Nanobody mutations against a Pseudomonas tail fiber assembly protein

The target is a tail fiber assembly protein from Pseudomonas rustica.

Target sequence: APSVTPESQFQVRTELRAAALAAIAPLQYAVDLGIAEEAEAALLNEWKKYVVDLSRIDKKPGWPTEVIWPAIPA

Starting nanobody, numbered sequentially along the chain: QVQLQESGGGLVQAGGSLRLSCAASGNIFLILAMGWYRQAPGKEREFVASININGVTNYADSVKGRFTISRDNAKNTVYLQMNSLKPEDTAVYYCAVSRTQYLTEESDVDYWGQGTQVTVSS

In silico complex, binder last:
Amino acid sequence: APSVTPESQFQVRTELRAAALAAIAPLQYAVDLGIAEEAEAALLNEWKKYVVDLSRIDKKPGWPTEVIWPAIPA
Amino acid sequence: QVQLQESGGGLVQAGGSLRLSCAASGNIFLILAMGWYRQAPGKEREFVASININGVTNYADSVKGRFTISRDNAKNTVYLQMNSLKPEDTAVYYCAVSRTQYLTEESDVDYWGQGTQVTVSS
Repeated sequence: APSVTPESQFQVRTELRAAALAAIAPLQYAVDLGIAEEAEAALLNEWKKYVVDLSRIDKKPGWPTEVIWPAIPA
Repeated sequence: QVQLQESGGGLVQAGGSLRLSCAASGNIFLILAMGWYRQAPGKEREFVASININGVTNYADSVKGRFTISRDNAKNTVYLQMNSLKPEDTAVYYCAVSRTQYLTEESDVDYWGQGTQVTVSS
């Protein structure tokens, strides 16, 4: 099996965070401009929680070898 | 969206081997687990194997010891090495991915591939 290290798991977190921030940007703009649909505002909150969960992932049980990653919002 | 492209299917004699590949493209950051399901004619689609972002693998009992799933993270590609093939392995094999790290039920699947035919002759 591939080696799982804190460094490799931090790299996974970095990639997931980057994708999350990219998804957040247009939703945040829609909310800021007052043109967000109800579903867009809800999804924005899910992505924000996701980013917070990612920021704490190394402090949760299972780090670094049995990480329980938060589900990716849709 | 995520697009899945299967390859490697074909006709093989019983006892033979095949290696299936599934390459993911598009919003690949929506994937925490990848795997394979199969559907034989007249049967329900069934779980075959999965591998998640932590490297944890799962196999259906019917394929344990014969099939091996692996993932090339750099290519976002999952492989299914199928050894000691039997006629009952004949099916359309579907690549599947999940936005969670759990992939063993059909309800876990977020995106499906188009399928690749595997035919094992006796």

All structures and binding outcomes here are computed estimates, and none has been measured.

The first trial combines I53Q in the nanobody's CDR2 with R99H and Y102P in CDR3. The starting design has no reliable pose, so the original residues have no assignable contacts. With these mutations, binding is expected to decrease. The variant also lacks a dependable pose, leaving the cause unclear.

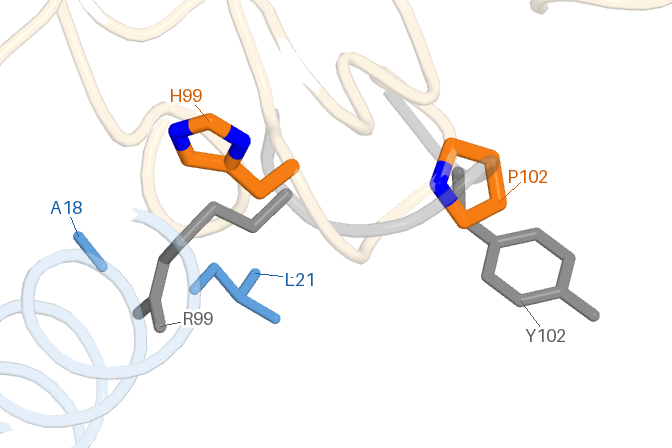
An overlay shows R99H and Y102P near target Ala18 and Leu21, with old side chains gray, new ones orange and target residues blue. The close-ups each come from a single predicted structure, whose polar contacts are dashed; the discussion ignores those that don't recur across predictions.

The next trial makes L32V in CDR1, N54I in CDR2 and R99L, again without known contacts. With these in place, predicted binding is weaker than for the starting design. Placement remains uncertain, so there is no structural explanation.

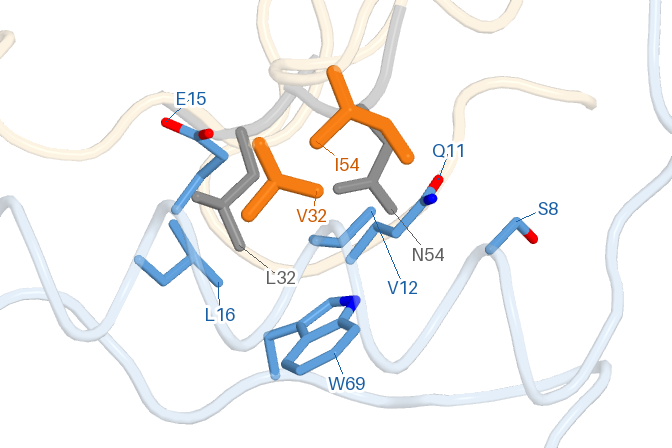
An overlay shows N54I and L32V near target Val12, Glu15, Leu16 and Trp69.

I28P and F29Y alter neighboring CDR1 residues of the still unplaced starting design. The predicted verdict is far better, and this variant becomes the current lead. A well-defined pose appears, with Tyr29 against the target's helical Ala19 and Pro28 making no lasting contact. Proline may stiffen the loop while tyrosine offers a more polar aromatic edge, but their contributions cannot be separated.

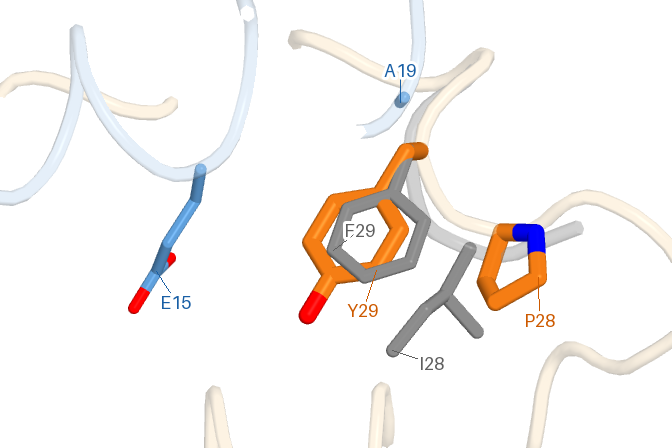
F29Y and I28P are shown with target Glu15 and Ala19.

Y29R, I31M and R99Q follow. Tyr29 rests on target Ala19, and Ile31 grazes target Ile72. Arg99 hydrogen-bonds to the Ile72 backbone, partly through its own main chain, and lies against target Ile72 and Ala74. Modelling indicates a greatly weakened interface. The pose becomes unreliable, possibly because both an aromatic ring and arginine's long reach are lost.

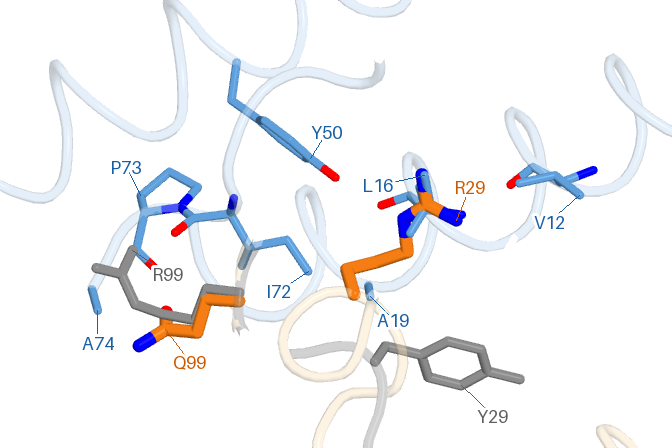
An overlay shows R99Q and Y29R near target Leu16, Ala19, Ile72 and Ala74.

Y29D, L30E and I31P replace consecutive CDR1 residues: Tyr29 on target Ala19, Leu30 against target Trp47 and Ile72, and Ile31 at the edge of Ile72. Together they seem to diminish predicted affinity sharply. No clear pose survives. Carboxylates are costly to bury on a nonpolar surface, and proline may also distort the loop.

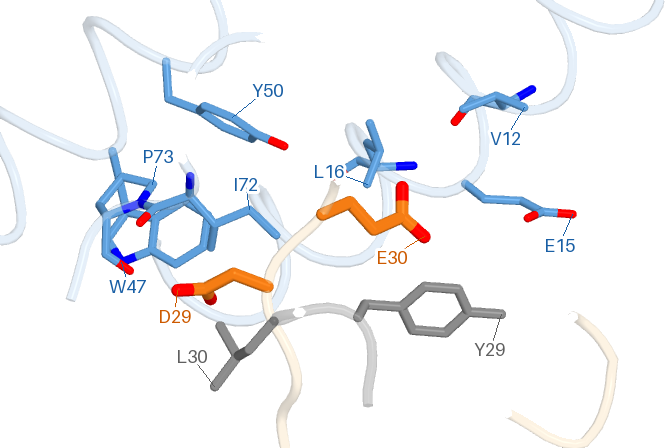
An overlay shows L30E and Y29D near target Glu15, Leu16, Trp47 and Ile72.

The next trial joins L30I, L32Y and Y102D. Leu30 contacts target Trp47 and Ile72, Leu32 contacts target Leu16 and Ile72, and Tyr102 brushes target Ile68. Binding is expected to stay level with the current lead, which is retained. Ile30 now meets target Glu15. Tyr32 spreads over target Leu16, Trp69, Pro70 and Ile72, hydrogen-bonding to Tyr50 and the Pro70 backbone, while Asp102 has no steady partner. The nanobody's Arg99, however, loses its bonds to Ile72 and its contact with Ala74, so gains and losses may cancel.

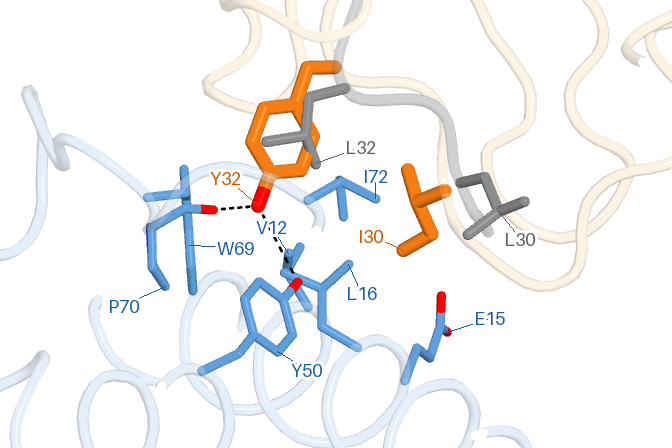
L32Y and L30I are shown with target Glu15, Leu16, Tyr50, Trp69, Pro70 and Ile72.

R99M, T100V and Q101Y alter CDR3. Arg99 holds target Ile72 and Ala74, Thr100 skims target Ala71, and Gln101 lies on target Ile68 while hydrogen-bonding to the backbone of Val67 and Trp69. With these mutations in place, predicted binding is much weaker. The nanobody can no longer be placed reliably, plausibly because the new side chains are poorer partners for the target's exposed backbone.

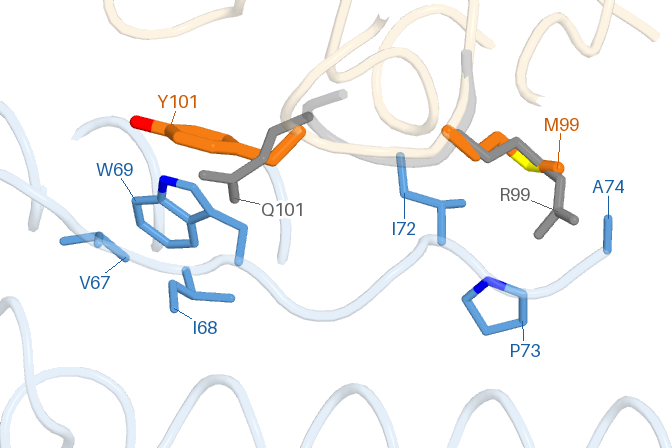
An overlay shows Q101Y and R99M near target Val67, Ile68, Trp69 and Ile72.

P28I, Y29L and Q101N change Pro28, which has no regular partner, Tyr29 on target Ala19, and Gln101, which bridges the backbone of target Val67 and Trp69. The computed verdict is far worse. The pose is again uncertain. Asparagine keeps the amide but is a methylene shorter and may not reach, though the CDR1 changes could equally be responsible.

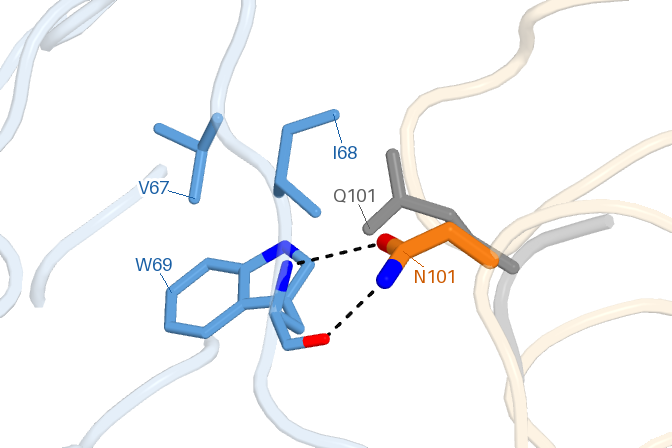
Q101N is shown with target Val67, Ile68 and Trp69.

L30D and Y102G replace Leu30, against target Trp47 and Ile72, and Tyr102, in marginal contact with target Ile68. Modelling points to a much weaker interface. No dependable pose remains. A charge facing nonpolar side chains is the likelier cause, although glycine may also loosen CDR3.

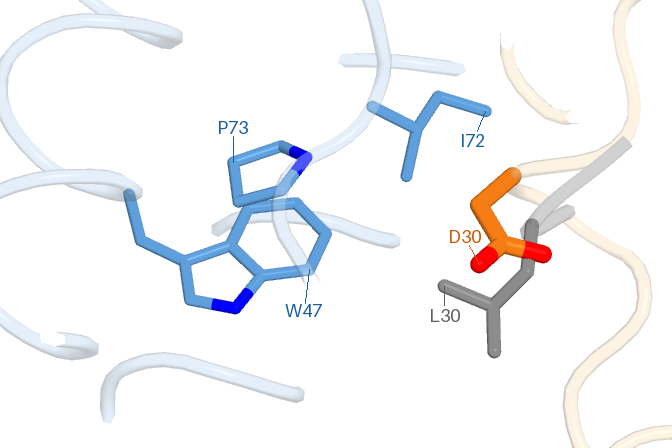
An overlay shows L30D near target Trp47, Ile72 and Pro73.

I31F alone changes the CDR1 residue that grazes target Ile72. It seems to enhance predicted affinity and is carried into the current lead. Phe31 itself makes no persistent contact, but the nanobody's Asn73 gains a hydrogen bond to target Glu15. The benefit is probably indirect, perhaps through loop shape or seating.

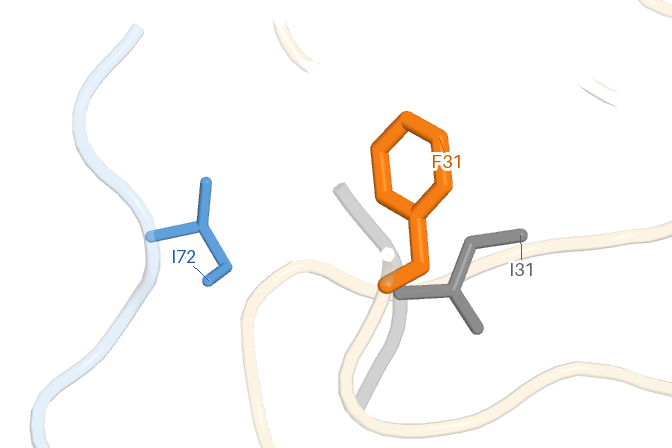
I31F is shown with target Ile72.

R99L alone replaces the arginine that bonds to the backbone of target Ile72 and lies against Ile72 and Ala74. Binding is expected to decrease relative to the current lead. Leu99 keeps the main-chain hydrogen bond and the packing on Ile72, and Gln101 gains contact with target Ile68. The side-chain hydrogen bond and the Ala74 contact disappear, suggesting that arginine's length and polar tip both matter.

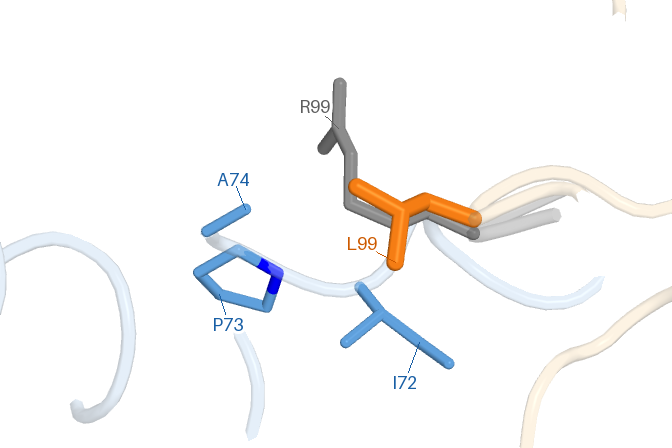
R99L is shown with target Ile72, Pro73 and Ala74.

F31M, V56R and E106L change one residue in each CDR, none in steady contact with the target. With them in place, predicted binding is stronger, and all three enter the current lead. Arg56 forms a salt bridge with target Glu66, Met31 brushes target Ile72, and Leu106 has no regular partner. CDR1 also resettles: Tyr29 gains target Glu15 and Leu16, and Leu30 gains Trp47, while Leu30 and Leu32 leave Leu16 and the Asn73 bond to Glu15 is lost. The charge pair is an appealing explanation, but its effect is not isolated.

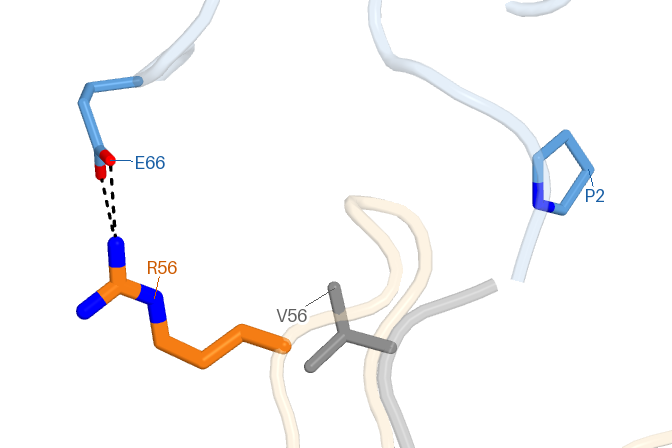
V56R is shown with target Pro2 and Glu66.

L30V shortens the CDR1 side chain that spans target Ala19 and Trp47. The predicted verdict is worse. Val30 touches target Leu16 and Ala19 but not Trp47. The nanobody's Pro28 moves onto Trp47 and Ile72 and its Asn27 onto Ala23, while Tyr29 leaves Glu15 and Leu16 and Arg56 loses its salt bridge. The shorter side chain apparently seats the loop less favorably.

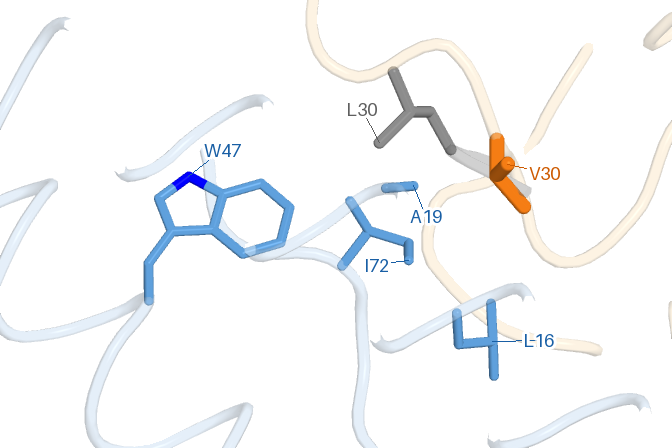
L30V is shown with target Leu16, Ala19, Trp47 and Ile72.

L32I and R99H change residues that both rest on target Ile72, with Arg99 also bonding to its backbone and reaching Ala74. Modelling indicates a severely weakened interface. The variant has no trustworthy pose. Histidine lacks arginine's reach, and reshaping a second side chain on Ile72 may compound the loss.

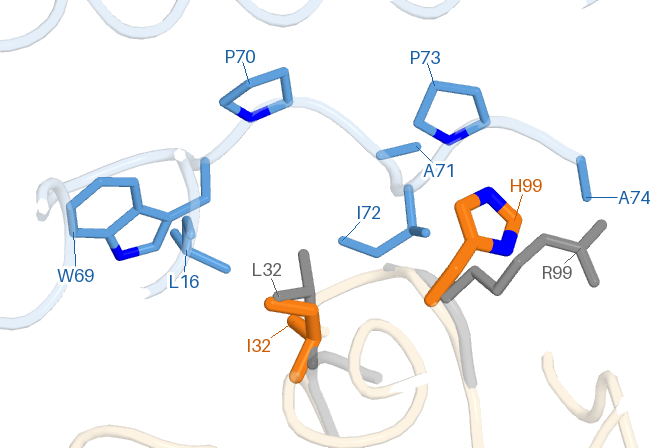
An overlay shows R99H and L32I near target Leu16, Ile72 and Ala74.

Y29F, L30Y and R99I affect Tyr29 on target Glu15 and Leu16, Leu30 on target Ala19 and Trp47, and Arg99 along target Ile72 and Ala74. They seem to diminish predicted affinity greatly. The pose is no longer defined. A missing hydroxyl at 29, extra bulk at 30 and the lost hydrogen-bonding tip at 99 could each contribute.

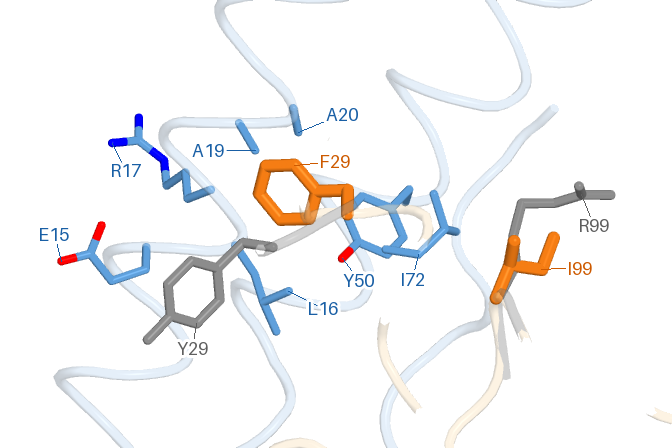
An overlay shows R99I and Y29F near target Glu15, Leu16, Ala19 and Ile72.

N27V replaces a CDR1 asparagine in slight contact with target Ala19. Binding is expected to fall below that of the current lead. Val27 has no stable contact. Tyr29 trades target Glu15 and Leu16 for Ile72, Leu30 trades Ala19 for Glu15, and Leu32 gains Leu16. This rearrangement suggests that Asn27 matters mainly for loop conformation.

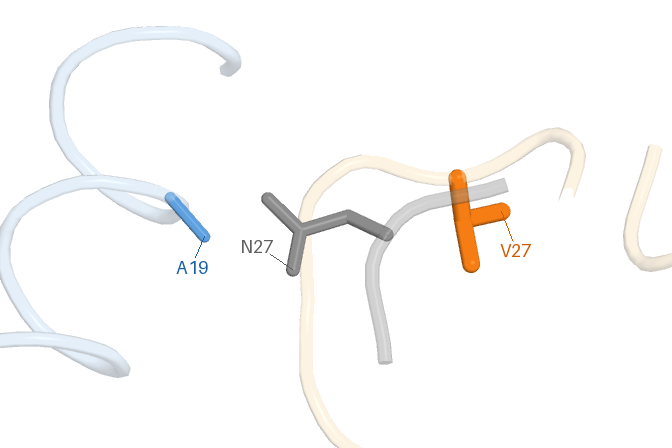
N27V is shown with target Ala19.

L32I alone moves the branch point of the CDR1 side chain resting on target Ile72. With it in place, predicted binding is weaker. Ile32 keeps Ile72 and adds target Leu16, but Tyr29 loses Glu15 and Leu16, and Leu30 loses Ala19. Asn27 and Pro28 shift much as they do with L30V. Branching next to the backbone may displace the loop at a cost that outweighs the added contact.

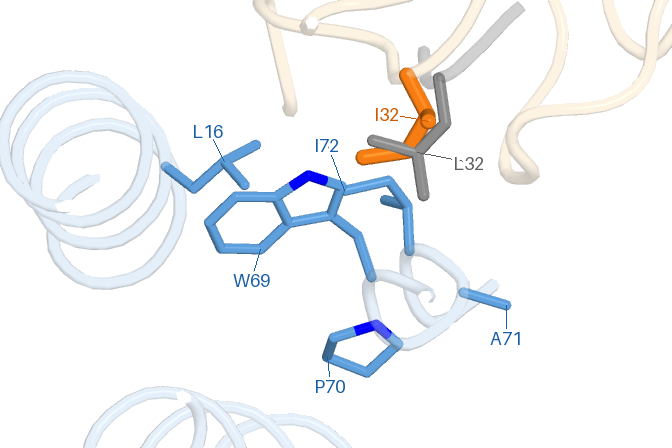
L32I is shown with target Leu16, Trp69 and Ile72.

Y102D alone puts a charge in place of the CDR3 ring that brushes target Ile68. The computed verdict is no difference, and the current lead stays. Asp102 makes no lasting contact, which suggests that this position is peripheral.

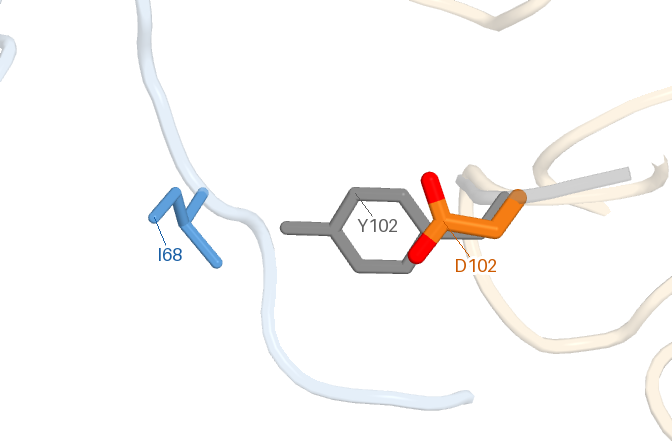
Y102D is shown with target Ile68.

The best design carries I28P, F29Y, I31M, V56R and E106L. It has a well-defined modelled interface and is predicted to bind far better than the starting nanobody.

Final sequence: QVQLQESGGGLVQAGGSLRLSCAASGNPYLMLAMGWYRQAPGKEREFVASININGRTNYADSVKGRFTISRDNAKNTVYLQMNSLKPEDTAVYYCAVSRTQYLTELSDVDYWGQGTQVTVSS

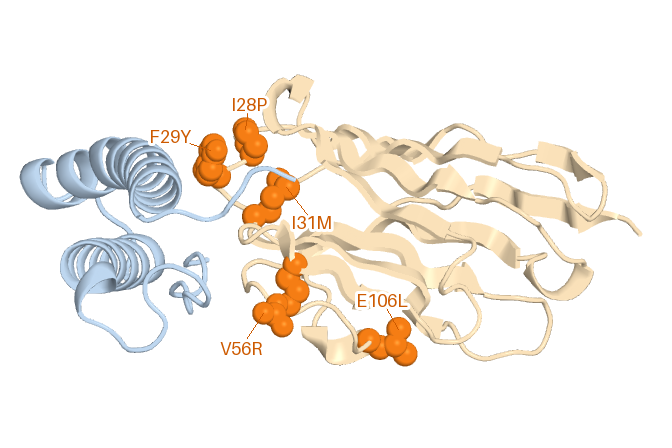
The whole final complex is shown with the target pale blue, the nanobody pale orange and the side chains that differ from the start as orange spheres.

Against this target, the predictions favor nonpolar cover for the helices and polar partners for the C-terminal loop. In CDR1, that means Tyr29 on target Glu15 and Leu16, Leu30 on Ala19 and Trp47, and Leu32 on Ile72, with Asn27 and Pro28 probably shaping the loop. In CDR2, Ile53 covers target Val12, Leu16 and Trp69, and Asn54 hydrogen-bonds to Gln9, Trp69 and the Val67 backbone, although neither is varied alone. A positive side chain at 56 pairs with target Glu66. In CDR3, long hydrogen-bonding side chains are preferred: Arg99 for the backbone of target Ile72, and Gln101 for that of Val67 and Trp69.

The predictions disfavor replacing Arg99 or Asn27, valine at 30 and isoleucine at 32. Combinations that replace Tyr29 or Gln101, or put an acid at 30, also fare poorly. Positions 31 and 102 allow more latitude. Even a conservative mutation that adds a contact can lower predicted binding when neighboring residues lose theirs.